# Designing a nanobody against UPF0102 protein DBY24_06620

The target, UPF0102 protein DBY24_06620 from Bacteroidales (possibly one domain of it): MAKHNLLGVRGEEAAARFLMFRDYSILEQNWRVGHLEVDIIAQKRGLLIFVEVKTLADTNVILPEEHVDEEKREHLIKAAEAYLKIKNLDQQVRFDIISVTGSEPPYEIRHIENAFEVPPTFVGR

The starting nanobody binder: QVQLQESGGGLVQAGGSLRLSCAASAATFRIDDAGWYRQAPGKERAAAAAAVAGVLYPAADSVKGRFTISRDNAKNTVYLQMNSLKPEDTAVYYCAASGRSNYLKKYWGQGTQVTVSS

The two are predicted to dock like this:
């Protein structure tokens, strides 16, 4: 946990506020079970969306598939499976990235829907 | 009790302009985030513009460059400036807003009709 966590906390709040005004319902913020963590879990028309929030201070460009490394993808997938199991849900899921760029307001917010594919072995596919 | 009231709607000819207003009535509620939405006949409500976390969003490509959201914090009021109006902009326009104390609670206005004639 580093000092840039204050920037990340403000970025996560901004992302949740952004989703609220795009007709998402926010189900969880900073959801944790064991070592698994998800920044935002949201819902829109029955679709369950697991959101990774990236706060960018030094770049303004995020390529959807290239800014979530393999380790983070596996982490998010496991977190989604755990959430579905714990909540006894069998819903279609989607994995999104929201990038929040800037150290102070106004921020630039980019929303990348369906940032990576659901693996073949995933429950709820 | 938080109440939002839209005003400024009405009938306008294509190519014209309208300015919608959304004011919050409760003294203890300060608008922090706000959005304008519209619902055309037979369609689902869709975002037209938003001001969230200090950022102004264009809502949809169809209104990009024509609609501008702004705010007057002293009057606790949010505006939608609508220029170069087209008949397909005909809809009921709704304001929604959140306050700082509970940014996940969104309040809605009752809506104002905008009708654009050819």
């Amino acid at each position: 946990m580093a000092k840039h966590n204050l920037l990340g906390v403000r970025g996560e709040e901004a992302a949740a506020r952004f989703l609220m005004f795009r007709d998402y319902s926010i189900l969880e913020q900073n959801w944790r079970v064991g070592h698994l963590e998800v920044d935002i879990i949201a819902q829109k028309r029955g679709l369950l969306i697991f959101v990774e929030v990236k706060t960018l201070a030094d770049t303004n460009v995020i390529l959807p598939e290239e800014h979530v490394d393999e380790e983070k993808r596996e982490h998010l997938i496991k977190a989604a499976e755990a959430y579905l199991k714990i909540k006894n849900l069998d819903q279609q899921v989607r994995f999104d990235i929201i990038s929040v760029t800037g150290s102070e307001p106004p921020y630039e917010i980019r929303h990348i829907e369906n940032a990576f594919e659901v693996p073949p072995t995933f429950v709820g596919r | 009790q938080v109440q939002l009231q839209e005003s400024g709607g009405g009938l306008v000819q294509a190519g014209g302009s309208l300015r919608l207003s959304c004011a919050a009535s409760a003294a203890t509620f300060r608008i922090d985030d706000a959005g304008w939405y519209r619902q055309a006949p037979g369609k689902e409500r869709a975002a037209a513009a938003a001001a969230v976390a200090g950022v102004l969003y264009p809502a949809a490509d169809s209104v990009k460059g024509r609609f501008t959201i702004s705010r007057d914090n002293a009057k606790n009021t949010v505006y939608l400036q609508m220029n170069s109006l087209k008949p397909e902009d005909t809809a009921v326009y709704y304001c929604a807003a959140s306050g700082r104390s509970n940014y996940l609670k969104k309040y809605w206005g009752q809506g104002t009709q905008v009708t654009v004639s050819s």

The site spans a helical face of the target (E13 to F21), neighboring loops, and strand residues including Q29 and Y107 to I109. Numbering is sequential along each chain and follows no antibody scheme. Every structure, gain and loss described here is calculated, not measured. Each design edits the reference, the best binder so far.

## The CDR loops over the helix

Q: What follows from A to D at position 53, A to L at 96 and K to V at 106?

A: Predicted affinity falls sharply. Binder K106 lies against target M20 and F21 and hydrogen-bonds to M20's backbone, a bond valine's side chain cannot make. The variant has no reliable placement, so its contacts are unknown.

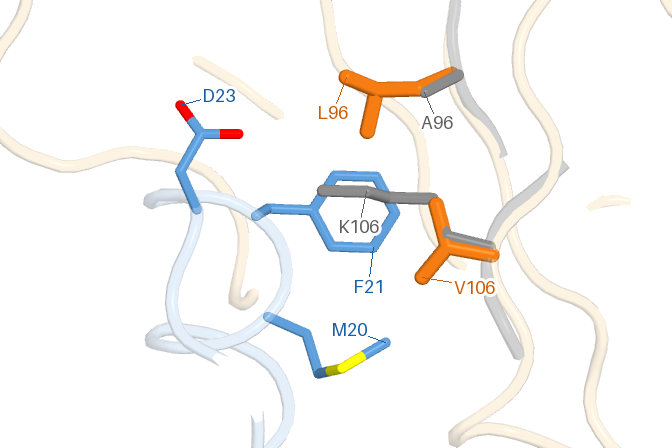
K to V at 106 and A to L at 96, overlaid on the reference pose near target M20 and F21, with old side chains gray, new ones orange and target residues blue. Dashes in these pictures mark polar contacts in a single prediction; the text goes by what most predictions agree on, which may be fewer bonds.

Q: How does CDR3 respond to S to G at position 98, Y to V at 103 and L to R at 104?

A: The calculation strongly disfavors this design and cannot place it reliably. Binder Y103 rests on target E13 and R17 and hydrogen-bonds to Q29, while binder L104 covers target M20. Valine may lack the reach, and arginine the nonpolar character.

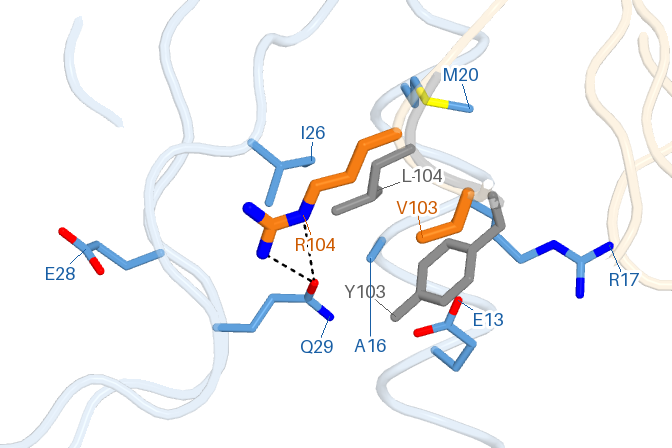
Y to V at 103 and L to R at 104, near target R17, M20 and Q29.

Q: What about D to N at position 32, L to A at 104 and K to F at 105?

A: This scores far below the reference, with an uncertain pose. Asparagine cannot keep binder D32's salt bridge to target R17, and alanine offers target M20 less surface; either might matter.

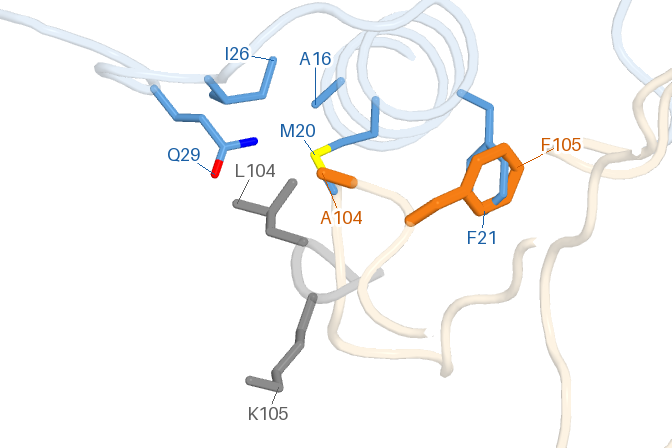
L to A at 104 and K to F at 105, overlaid on the reference pose near target M20.

Q: Take D to L at position 33, S to N at 98 and Y to R at 103. What happens?

A: They are predicted to destabilize the complex greatly, leaving its geometry unresolved. Removing binder D33's salt bridge to target R17 while adding a positive charge nearby plausibly turns attraction into repulsion.

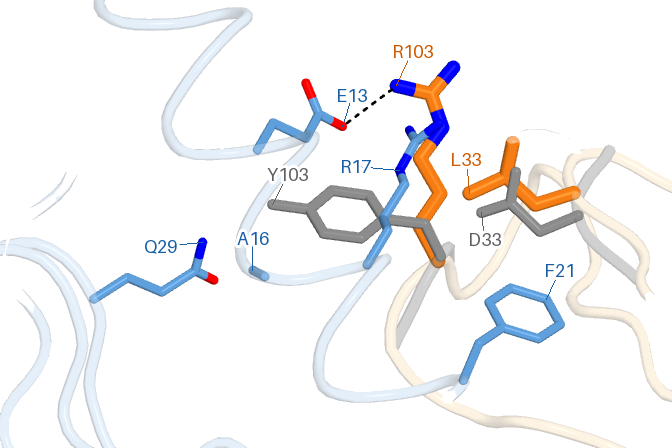
Y to R at 103 and D to L at 33, near target R17 and F21.

Q: Where do G to D at position 35, L to V at 104 and K to T at 106 lead?

A: Predicted affinity drops steeply, and no dependable pose emerges. Two side chains covering target M20 shorten, while a charge replaces binder G35 close to the nonpolar target F21.

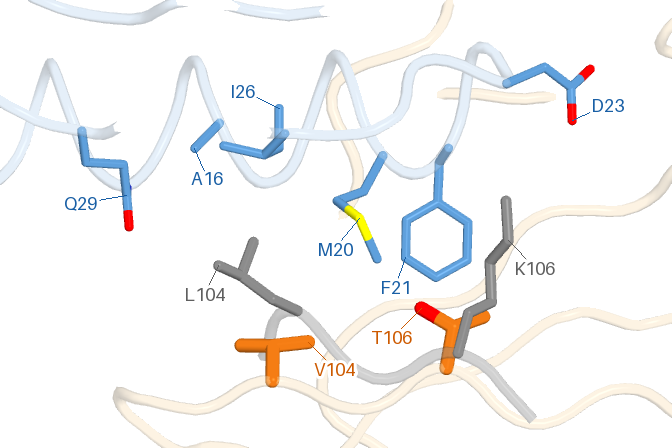
L to V at 104 and K to T at 106, overlaid on the reference pose near target M20 and F21.

Q: And D to N at position 33, G to A at 35 and A to G at 53?

A: The design is heavily disfavored by the calculation, its placement unclear. Asparagine preserves binder D33's shape but not its charge, suggesting that the salt bridge to target R17 matters, though the other edits may contribute.

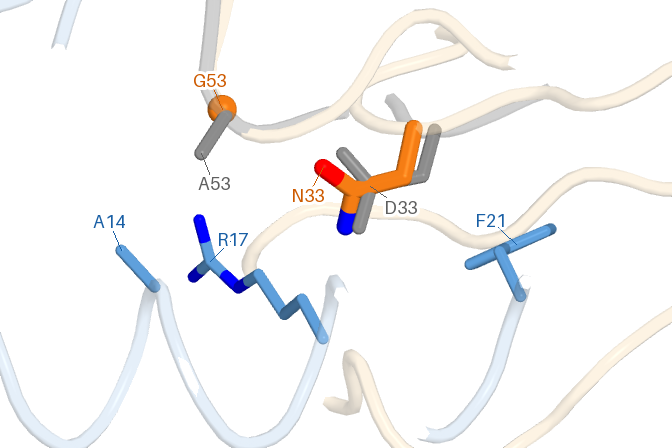
D to N at 33 and A to G at 53, near target R17 and F21.

Q: What comes of V to L at position 52, A to P at 97 and Y to E at 103?

A: The design scores far lower and finds no settled pose. Leucine may crowd target R17 and F21, which binder V52 touches; proline constrains CDR3; and glutamate replaces a ring beside the acidic target E13.

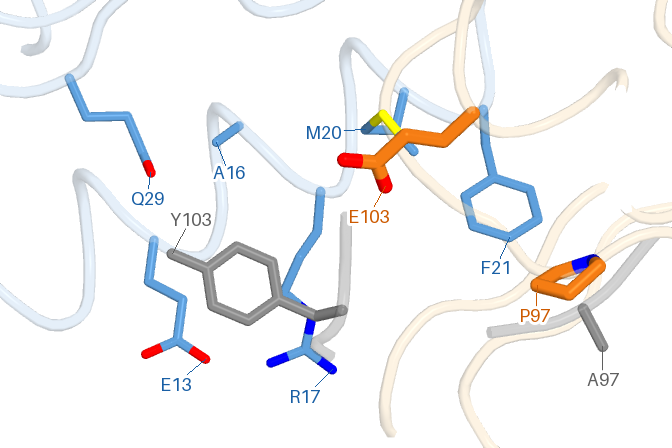
Y to E at 103 and A to P at 97, overlaid on the reference pose near target E13, R17 and F21.

## CDR2 and the strand edge

Q: What do D to G at position 32 and Y to F at 57 do?

A: Predicted affinity rises, making this the reference. Binder Y57 touches target F18 and I109; without the hydroxyl, F57 nestles against target F18, F21 and R22. Binder G54 gains a backbone hydrogen bond with target Y107, and binder V55 shifts toward target A14. This repacking apparently outweighs losing binder D32's salt bridge.

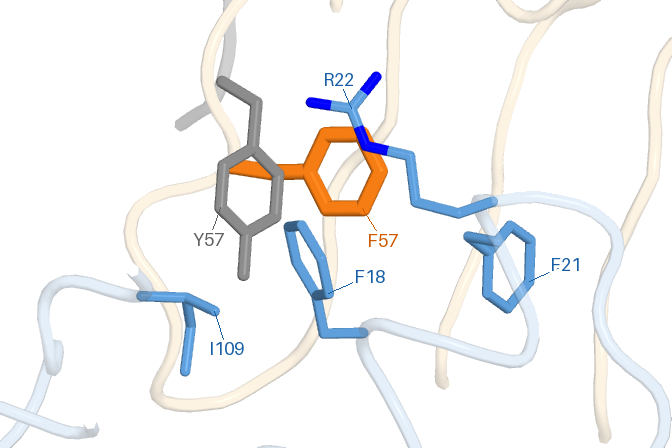
Y to F at 57, near target F18, F21, R22 and I109.

Q: What follows from A to V at position 34, F to Y at 57 and K to H at 105?

A: Predicted affinity falls a long way. Binder Y57 keeps only target F18, and binder G54's backbone bond disappears. Positions 34 and 105 merely graze the target before and after, making the hydroxyl the likeliest cause.

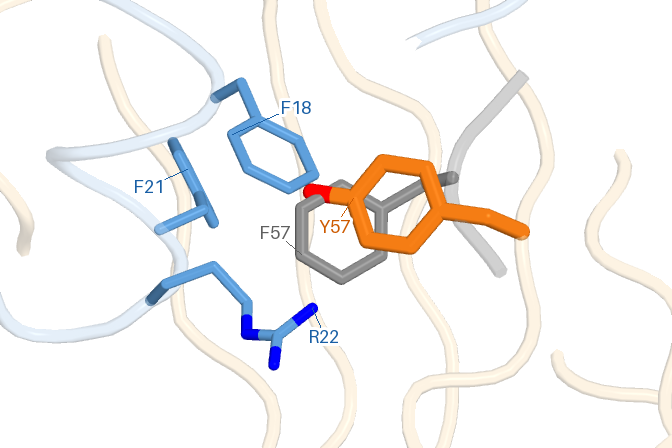
F to Y at 57, near target F18, F21 and R22.

Q: How about A to W at position 34, L to K at 56 and R to L at 100?

A: The calculation favors this design, which becomes the reference. Binder K56 gives up leucine's packing against target Y107, keeps the backbone bond to it, and adds a salt bridge to target E108. That pairing may explain the gain, since binder W34 only brushes the target and L100 makes no lasting contact.

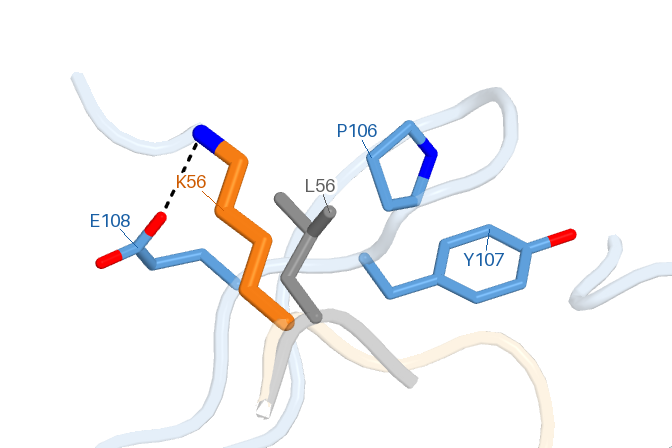
L to K at 56, near target P106, Y107 and E108.

## Across helix and strands

Q: What results from Y to R at position 103, L to M at 104 and K to T at 105?

A: The design scores below the reference. Binder R103 loses the hydrogen bond to target Q29 and brings like charge near target R17. Binder M104 trades target M20 and I26 for A16, and binder K56's salt bridge also goes.

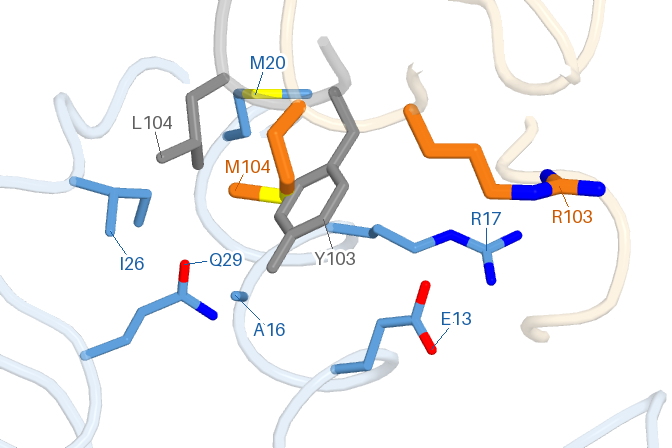
Y to R at 103 and L to M at 104, near target A16, R17, M20 and Q29.

Q: Consider D to I at position 33, F to H at 57 and Y to H at 103. What is the effect?

A: Predicted affinity plunges, and the pose is indeterminate. Isoleucine cannot pair with target R17, and histidine is smaller than either ring it replaces and more polar than phenylalanine.

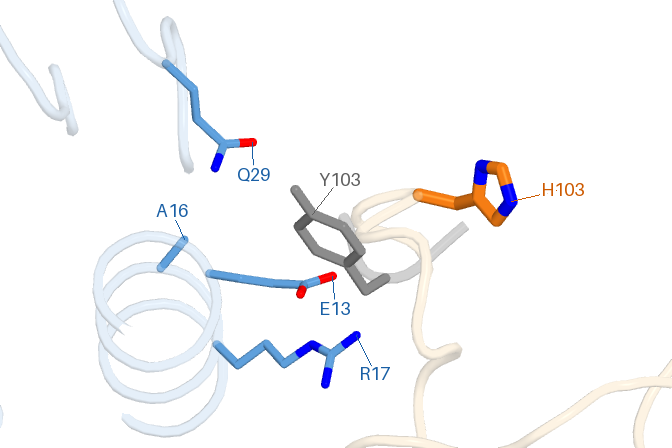
Y to H at 103, near target E13, R17 and Q29.

Q: What do A to T at position 53, K to W at 56 and F to K at 57 bring?

A: They are predicted to destabilize the complex severely. CDR2 seems to slip by one residue: binder W56 occupies the patch at target F18 and F21, while binder K57 takes over the backbone bond with target Y107. The salt bridge to target E108 vanishes, and binder T53 leaves target A14 and R17.

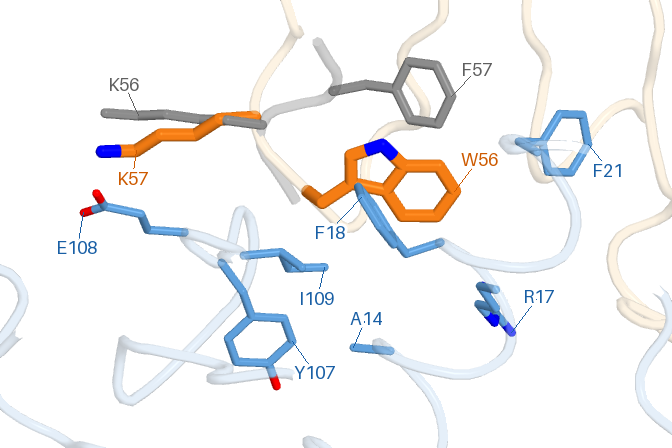
K to W at 56 and F to K at 57, near target F18, F21, Y107 and E108.

Q: And G to D at position 32, F to M at 57 and S to A at 98?

A: This scores above the reference and replaces it. Flexible, nonpolar binder M57 keeps target F18 and R22, binder A98 still touches target F21, and D32 makes no persistent contact. In the binder's framework, A47 reaches target R22, E44 leans against target R45, and Y37 moves its hydrogen bond from target F21's backbone to M20's. No edit can be credited alone.

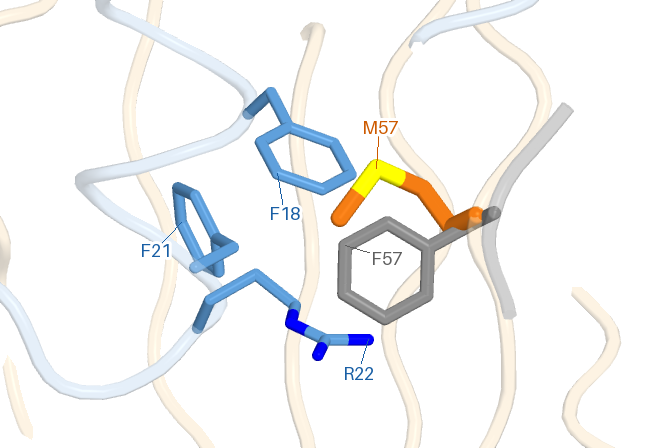
F to M at 57, near target F18, F21 and R22.

Q: What happens with G to Q at position 35 and G to P at 54?

A: The calculation strongly disfavors the pair and yields no trustworthy pose. Proline restricts the backbone and lacks an amide hydrogen, which may disrupt binder G54's bond with target Y107. Glutamine could crowd target F21.

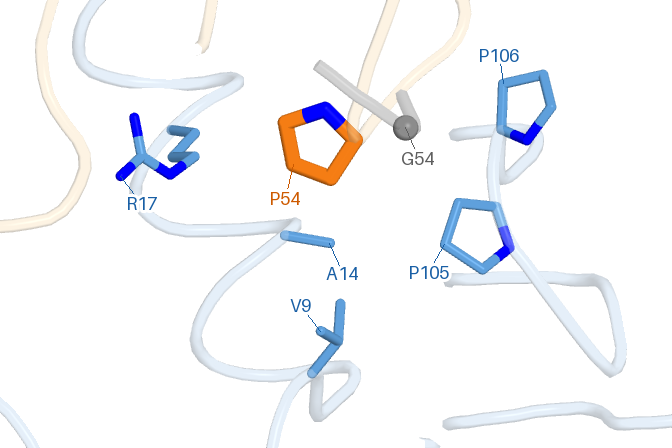
G to P at 54, near target A14, R17, P105 and P106.

## What this target wants

The best design is the current reference: QVQLQESGGGLVQAGGSLRLSCAASAATFRIDDWGWYRQAPGKERAAAAAAVAGVKMPAADSVKGRFTISRDNAKNTVYLQMNSLKPEDTAVYYCAAAGLSNYLKKYWGQGTQVTVSS

It carries W34, K56, M57, A98 and L100, with D32 restored. Its modelled interface is confident, and it scores far above the start.

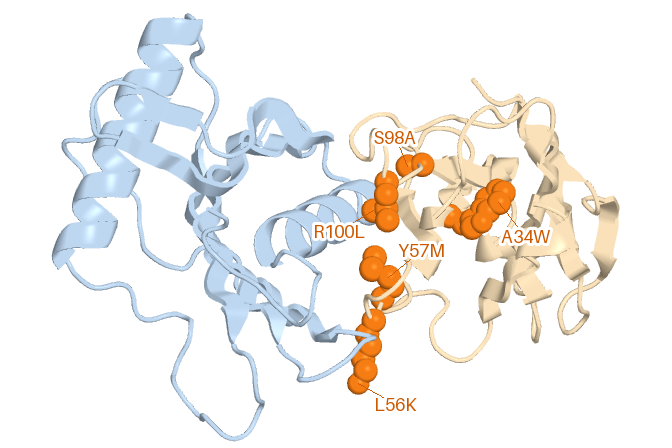
The final complex, target pale blue and binder pale orange, with side chains changed from the start as orange spheres.

The predictions come from combined edits, so lessons about single positions are inferences. On the helix, they favor acidic binder D33 against target R17, aromatic Y103 reaching target Q29, and L104 and K106 covering target M20. Binder Y37, V52 and A98 supply nonpolar surface around target F21.

In CDR2, they favor nonpolar methionine or phenylalanine at 57 against target F18, with binder G54 and K56 bonding to target Y107's backbone. K56 stays beside target E108, although the final model shows packing there instead of a salt bridge.

They disfavor removing the charge at binder position 33, replacing Y103, L104 or K106, enlarging G35, and placing polar groups at 57 or proline at 54.